Fitting an antibody to a charged helical face

A protein surface crowded with lysines, glutamates and aspartates is an awkward thing to grip. Charged groups give up water reluctantly, so a binder that covers them has to supply partners in return, while also finding enough nonpolar surface to rest against. That is the problem posed by this mostly helical site on the ribosomal subunit interface protein from Prevotellaceae.

The target sequence is: MEFKLKTNKFTATDKLVAYVEKKVAKLEKHDAVQRVELTLEVVKPETSKNKEARLNVVVAGRTIHAEKIADTFEEAVDLCVDVARRELAENKENHS

The starting binder is an antibody Fv: VH: EVKLLESGGGLVQPGGSQKLSCAASGFTFSDYFMSWVRQAPGKGLEWIGEIDPVNLAANYTPSLKDKFIISRDNAKNTLYLQMSKVRSEDTALYYCARVDGLALDYWGQGTTLTVSS VL: DIVMTQAAFSNPVTLGTSASISCRSSKSVIQALGKTLLYWYLQKPGQSPQLLIYQLSKRASGVPDRFSSSGSGTDFTLRISRVEAEDVGVYYCAQDDGDVVTFGGGTKLEIK

Modelled complex:
């Protein structure tokens, strides 16, 4: 199991890293997951909802992708993880 | 200094309901998952569940999920545990704990719930 | 669900010698984030539990280096070198699978 966290043009606080680790651990318990990649970036425009998370969850034969923008990175990560968890549950029985 | 103070214990009748509180200070409460753990007299630790600071969703030990409701008020720095239909087996010391990453790094002193027979 | 098994009592130890406390899981402890999610907590008499070891082998703040932890898969060991009187208490192992925390039954450290 591999996890890669990339932050673009900002330094993540210890608190953000801890939140990310907690949420990603929920994905990594799924047997099918081979790799998790997460990219965090502040994007334009700059008024609000400018924290983007891009999540890739690599399983056999495919990659689950989620991309969310929110007011905080924690919220964006949570939304991405929700998408990935639902897709992992839906596809578990169809892939041996 | 991280401080966690549980309250709301005491003597309750079987079949009743109870709500426990945990007041937090010394850290930014809204940054952390929080957890409840209980310990029956002379017994070991039993994890009840945890609650996400962002989406406010709770996870529970599967056998306990229908008995407990964990909630939080980030504006008041307070964690809650709601119990229903309490039984003598629910007599325990109830701890709140802070989750940092995946560890329970600070614990309160606990509040005792005693279910009368 | 995963079960964490510990003996209720350690073999009694003489002050200044080493003690070992075993923990066994019913299935492999999940390695997430390149980390083994195994934890040790100490509950001293009359006190709340305190974190000793996180992520298999990392000591919590203020925990002396005479505490160490090792293991893999289903078998884990907490080792205390140079046991002191203040080390008396119940030691709990725990696993976290990202959703559920499971404690062992606790092992009481005894000084002879």
């Amino acid at each position: 199991m591999e996890f890669k966290l990339k932050t673009n043009k900002f330094t993540a606080t210890d608190k953000l890293v801890a939140y990310v680790e907690k949420k990603v651990a929920k994905l990594e318990k799924h047997d099918a997951v081979q790799r998790v990649e997460l990219t965090l970036e502040v994007v334009k425009p700059e008024t609000s909802k400018n924290k983007e998370a891009r999540l890739n969850v690599v399983v056999a034969g495919r990659t689950i992708h989620a991309e969310k923008i929110a007011d905080t990175f924690e919220e964006a990560v949570d939304l991405c993880v929700d998408v990935a968890r639902r897709e992992l549950a839906e596809n578990k029985e169809n892939h041996s | 200094e991280v401080k966690l103070l549980e309250s709301g214990g005491g003597l309750v009748q079987p079949g009743g309901s109870q709500k426990l509180s945990c007041a937090a200070s010394g850290f930014t409460f809204s940054d952390y998952f929080m957890s409840w753990v209980r310990q029956a007299p002379g017994k070991g630790l039993e994890w009840i569940g945890e609650i996400d600071p962002v989406n406010l969703a709770a996870n529970y030990t599967p056998s306990l999920k229908d008995k407990f409701i964990i909630s939080r008020d980030n504006a008041k720095n307070t964690l809650y545990l709601q119990m229903s239909k309490v039984r003598s087996e629910d007599t325990a010391l109830y701890y709140c704990a802070r989750v940092d990453g995946l560890a329970l790094d600070y614990w309160g002193q606990g509040t005792t719930l005693t279910v009368s027979s | 669900d995963i079960v964490m098994t510990q003996a209720a009592f350690s073999n009694p130890v003489t002050l200044g010698t080493s003690a070992s406390i075993s923990c066994r899981s019913s299935k492999s402890v999940i390695q997430a984030l390149g980390k083994t999610l195994l934890y040790w907590y100490l509950q001293k008499p009359g006190q709340s539990p305190q974190l000793l070891i996180y992520q298999l082998s990392k000591r919590a703040s203020g925990v002396p280096d005479r505490f160490s932890s090792s293991g893999s898969g289903t078998d884990f060991t907490l080792r205390i070198s140079r046991v002191e009187a203040e080390d008396v208490g119940v030691y709990y192992c725990a696993q976290d699978d990202g959703d559920v925390v499971t404690f062992g039954g606790g092992t009481k450290l005894e000084i002879k």

Binder residues carry a VH or VL label and are numbered sequentially along each chain, while unlabelled residues belong to the target. Every structure and every effect on binding here is a model's best guess, and none has been measured.

In the starting model, VH F33, P53 and V54 gather around Y19. VH E50 and D52 and VL D96 and D99 form salt bridges with a basic stretch made of K22, K23, K26, K29 and R85, while CDR-L1 reaches toward F3, E21 and E28. Each candidate is made from the running best, which at first is this starting design.

As long as VL D97V is included, the binder is predicted to underperform the running best by a wide margin. The original aspartate in CDR-L3 only grazes A25 and K29, yet with valine the model cannot settle on a binding arrangement. Such faint contacts do not explain the loss. The aspartate may help shape its loop, or add useful negative charge near the target's lysines.

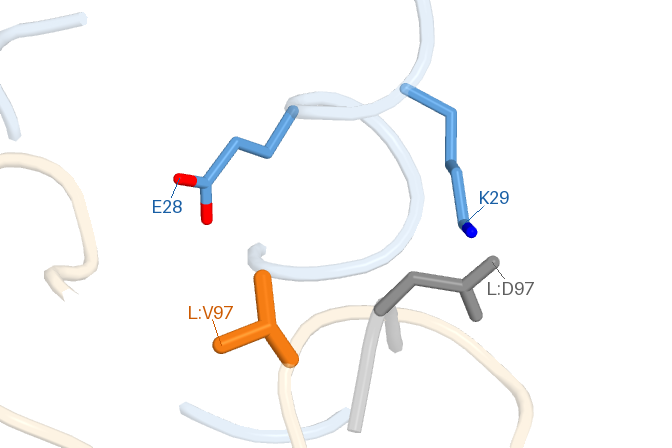
VL D97V beside target E28 and K29, with the old side chain in gray, the new one in orange and target residues in blue. These views use one predicted model apiece and draw its polar contacts as dashes; the text follows the consensus of the predictions, so the two can differ.

The variant combining VH V99Y with VL L33N/D99Q is expected to lose a great deal of affinity, and it yields no reliable complex. VL L33 normally nestles against F3, E21 and V24, with a backbone hydrogen bond to E28, and asparagine is a polar substitute for that greasy side chain. Glutamine cannot reproduce the salt bridges from VL D99 to K26, K29 and R85. VH V99, which just brushes K22, also becomes much bulkier. Any of the three could be responsible.

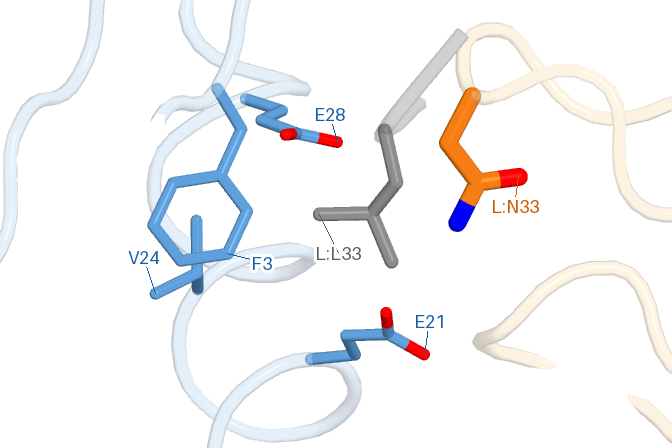
VL L33N with target F3, E21, V24 and E28.

The next candidate, VL Q31E/K35R/G98V, is predicted to bind less strongly than the running best, and its placement on the target is uncertain. In the parent, VL Q31 has no lasting contact, VL K35 pairs with E21, and VL G98 hydrogen-bonds to K26 through the backbone. Arginine keeps the positive charge but changes its geometry, and valine restricts a backbone that glycine leaves flexible. The individual effects cannot be separated.

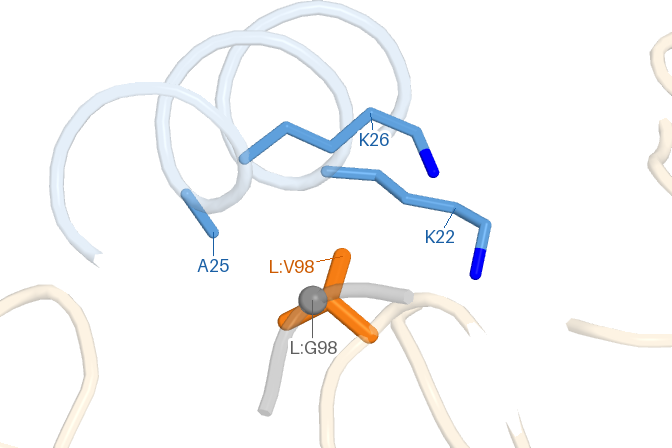
VL G98V with target K22, A25 and K26.

For predicted binding, VH V99T is beneficial. The valine in CDR-H3 only skims K22, and the similarly shaped but more polar threonine makes no consistent contact at all. Elsewhere, VH D52 settles against Y19, while VL D99 loses its close fit against K29. The gain is probably indirect, since no new contact at the mutated position accounts for it. This candidate becomes the running best.

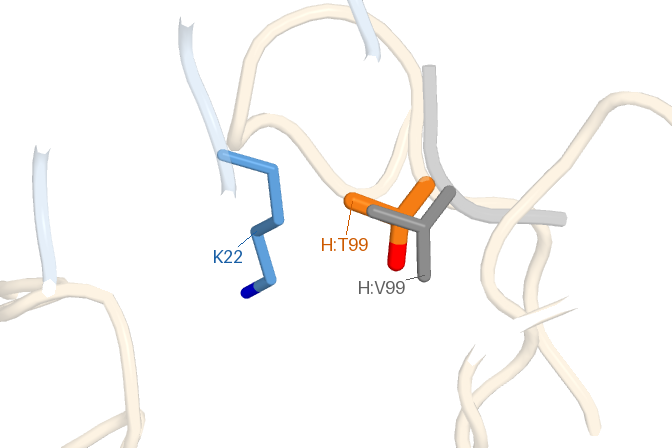
VH V99T near target K22.

VH D52M with VL L33R/G98N, against the running best: far weaker in the prediction, with no dependable docking. Methionine can supply neither the hydrogen bond to Y19 nor the salt bridge to K23 that VH D52 makes. Arginine brings a charge to the spot where VL L33 meets F3 and V24, and asparagine replaces the glycine whose backbone holds K26. Each is a plausible liability, but this candidate tests them only together.

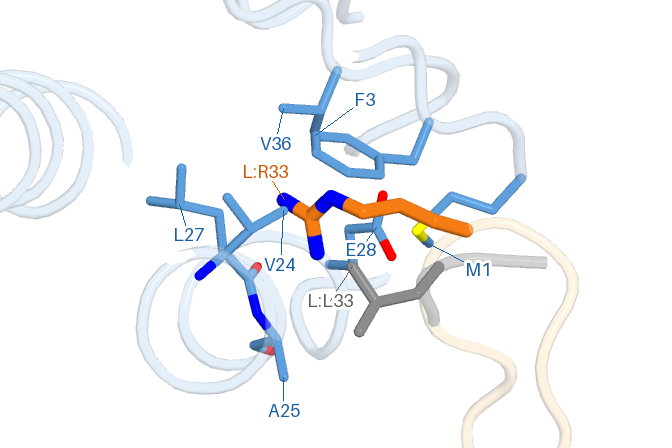
VL L33R, with the variant laid onto the earlier design's pose, among target M1, F3, V24, A25, L27, E28 and V36.

VL Q31N seems to diminish predicted affinity sharply. The glutamine has only a glancing contact with E28, and asparagine is the same amide on a side chain one carbon shorter, yet the model no longer places the binder with confidence. The contacts offer no explanation. One possibility is that the glutamine supports the shape of CDR-L1, where its neighbors VL I30, A32 and L33 all meet the target.

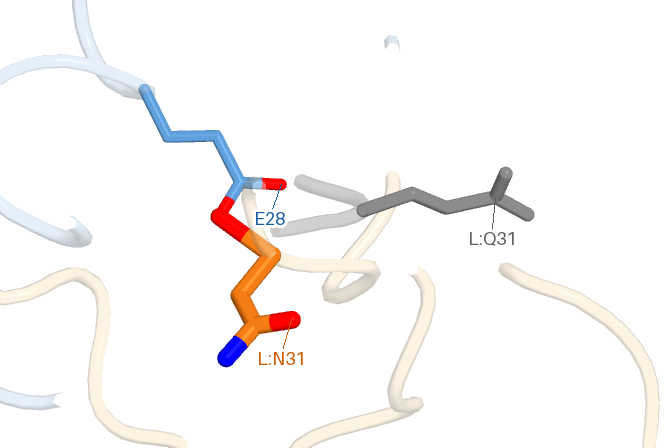
VL Q31N next to target E28.

With VH F33Y included, the binder is expected to outbind the running best. Both rings lie against Y19 and K22, so the contacts at this CDR-H1 position are unchanged and do not show the source of the gain. Tyrosine keeps the aromatic face and adds a hydroxyl, which may be more comfortable than a bare ring edge among lysines. The mutation joins VH V99T in the running best.

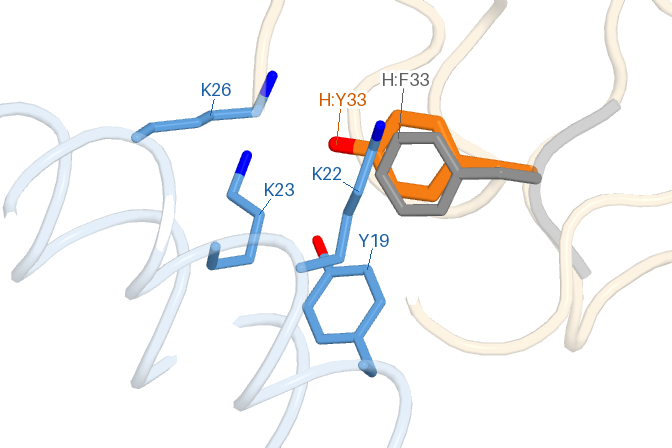
VH F33Y with target Y19, K22, K23 and K26.

The VL I30Y variant is predicted to lose much of its affinity. Like isoleucine, tyrosine leans on K29, and it adds hydrogen bonds to the backbone of A25 and K29. Its surroundings shift, however. VL D97 trades a snug contact with K29 for a salt bridge, and VL D99 closes in on K29 but loses its salt bridge to R85, while VL A32 comes away from E28. The larger ring may disturb its neighbors more than its new bonds can repay.

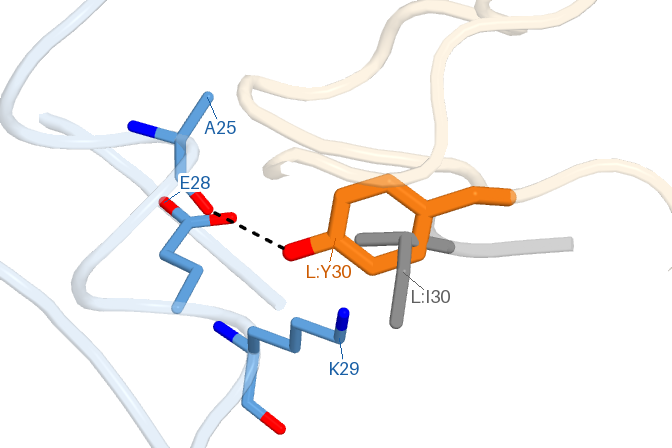
VL I30Y with target A25, E28 and K29.

Assessed for binding, VH D52V comes out far below the running best in the model, with no trustworthy complex. The aspartate sits close to the like charge of D78, which might suggest an advantage in removing it. But it also hydrogen-bonds to Y19 and pairs with K23, and valine can do neither. Together with the earlier methionine candidate, this suggests that those polar interactions outweigh any repulsion.

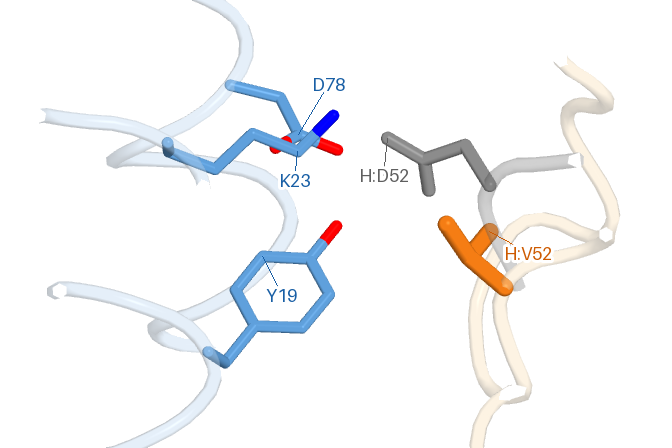
VH D52V with target Y19, K23 and D78.

For modelled binding, VH D31Q is neutral. The aspartate rests against K15 and forms a salt bridge with it, whereas glutamine hardly reaches the lysine, and VH D52 also eases off Y19. This ion pair apparently contributes little, perhaps because water competes well for both charges. The running best keeps its aspartate.

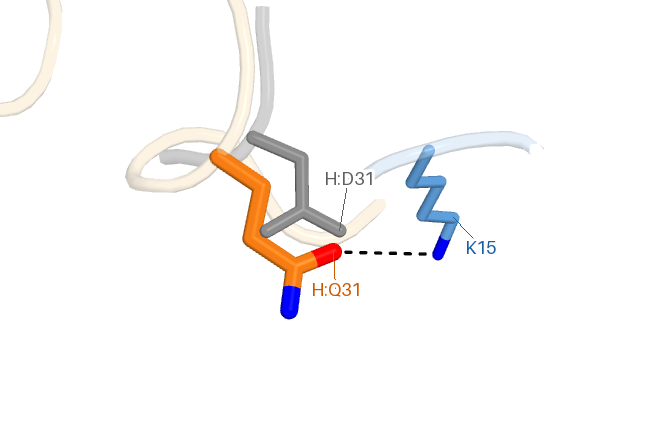
VH D31Q beside target K15.

VH N59T/T99L/G101H versus the running best: stronger, by prediction. VH G101 only brushes A18 and K22, but histidine fills the space against D14 and A18 and hydrogen-bonds to D14 and E21. Leucine at VH 99 lies against K22, whose long hydrocarbon stem suits a nonpolar partner. Threonine at VH 59 stays as marginal to K26 as the asparagine was.

Around these mutations, VH Y33 extends its contact to K23 and K26, and VH D100 now sits near the like charge of D14. VL D96 loses its salt bridge to K22, VH L102 leaves A25, and VL D97 draws back from K29. The new CDR-H3 contacts are the likeliest source of the gain, although no single mutation can be credited. All three are carried into the running best.

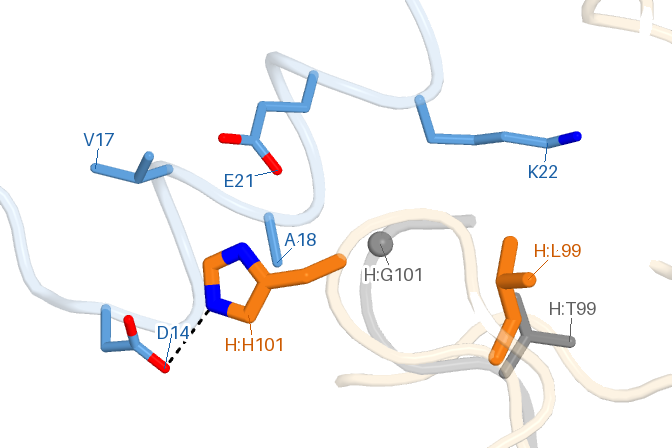
VH G101H and T99L with target D14, V17, A18, E21 and K22.

VH V54F/D100T/L102Y appears to cut predicted affinity severely. Phenylalanine keeps the valine's contacts with Y19 and E74 but loses E75. Threonine removes the negative charge near D14 and only grazes A18. Tyrosine retains the leucine's contacts with E21 and K22, hydrogen-bonds to their backbone and reaches A25, and VL D96 regains K22. Meanwhile VH Y33 slips off K23 and K26, and VH H101 fits less closely against D14. The added bulk may pry apart a good fit, though the blame cannot be assigned to one residue.

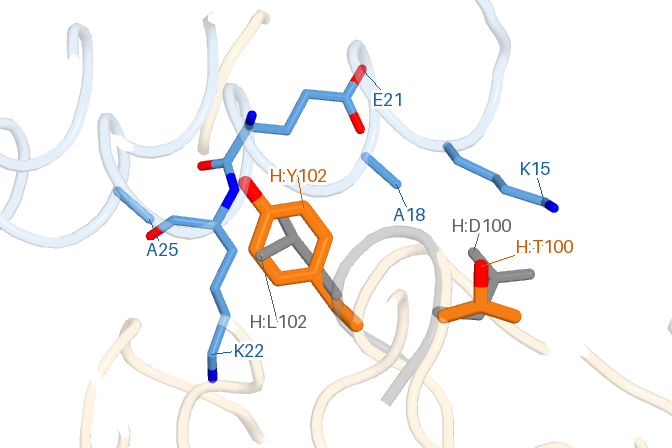
VH L102Y and D100T with target K15, A18, E21, K22 and A25.

As long as it carries VH D100Q, the binder is expected to underperform the running best. Locally the swap looks attractive, since glutamine replaces a repulsion from D14 with a hydrogen bond to it. But VH Y33 loses contact with K23, so the longer side chain may make its bond at the cost of the fit elsewhere.

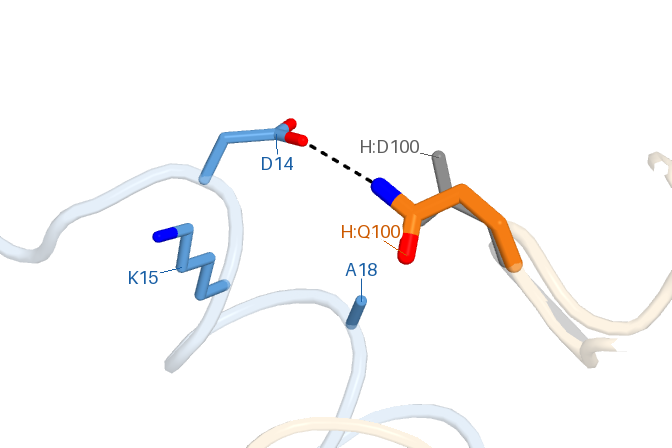
VH D100Q with target D14, K15 and A18.

The VH D100N variant is predicted to keep the affinity of the running best. Asparagine removes the charge while preserving the size of aspartate, and it makes only slight contact with D14 and A18, leaving the other contacts intact. Read alongside glutamine, this suggests that the repulsion costs little and that shape matters more here than charge. The aspartate stays.

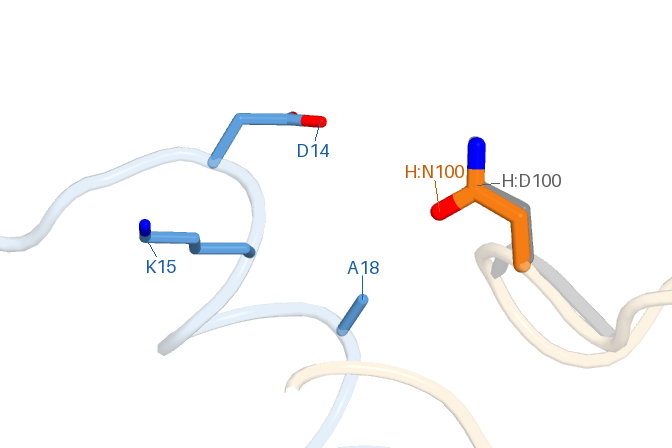
VH D100N with target D14, K15 and A18.

With VH N55H, the computed binding is much weaker than that of the running best. Histidine still touches D78 but lacks the asparagine's hydrogen bond to it. VH Y33 exchanges its close fit against K23 and K26 for a hydrogen bond to K23, VH D52 loosens against Y19, and VH L102 returns to A25. The small amide seems to fit this part of CDR-H2 in a way that the ring cannot.

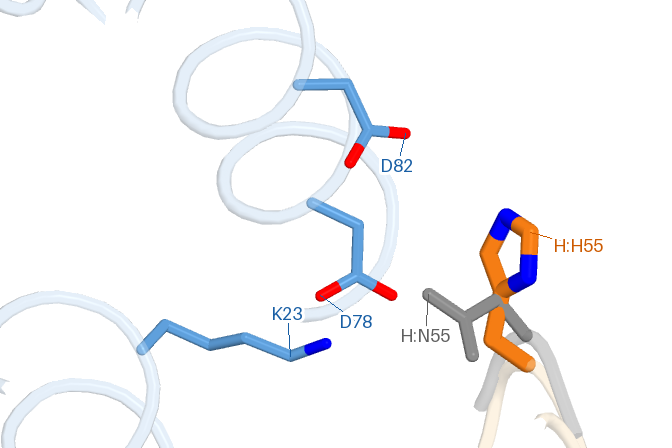
VH N55H with target K23, D78 and D82.

The best design overall carries VH F33Y/N59T/V99L/G101H and an unchanged VL. It is predicted to bind far better than the starting design, and its interface is modelled with confidence.

Its sequence is: VH: EVKLLESGGGLVQPGGSQKLSCAASGFTFSDYYMSWVRQAPGKGLEWIGEIDPVNLAATYTPSLKDKFIISRDNAKNTLYLQMSKVRSEDTALYYCARLDHLALDYWGQGTTLTVSS VL: DIVMTQAAFSNPVTLGTSASISCRSSKSVIQALGKTLLYWYLQKPGQSPQLLIYQLSKRASGVPDRFSSSGSGTDFTLRISRVEAEDVGVYYCAQDDGDVVTFGGGTKLEIK

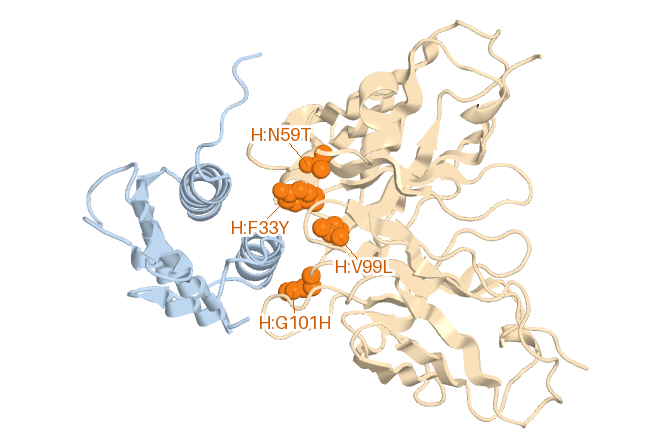
The whole final complex, with the target in pale blue, the binder in pale orange and the side chains that differ from the start as orange spheres.

The predictions favor a binder that covers Y19 and the lysine stems with a tyrosine at VH 33, and meets the lysine charges with acids at VH 50, VH 52 and VL 99. The aspartate at VH 52 and the asparagine at VH 55 look especially worth keeping for their polar bonds to Y19, K23 and D78. In CDR-H3, the favored combination is a leucine at VH 99 against K22 and a histidine at VH 101 reaching D14 and E21, with a short aspartate or asparagine between them.

On VL, the models prefer the original residues: nonpolar I30 and L33, K35 opposite the target's E21, and glycine at 98, although the last three are changed only in combinations. VL Q31 and D97 are also best left alone despite their faint contacts. The predictions argue against larger rings at VL 30 and VH 55, against a nonpolar residue at VH 52, and against accepting a new hydrogen bond that costs the surrounding interface its fit.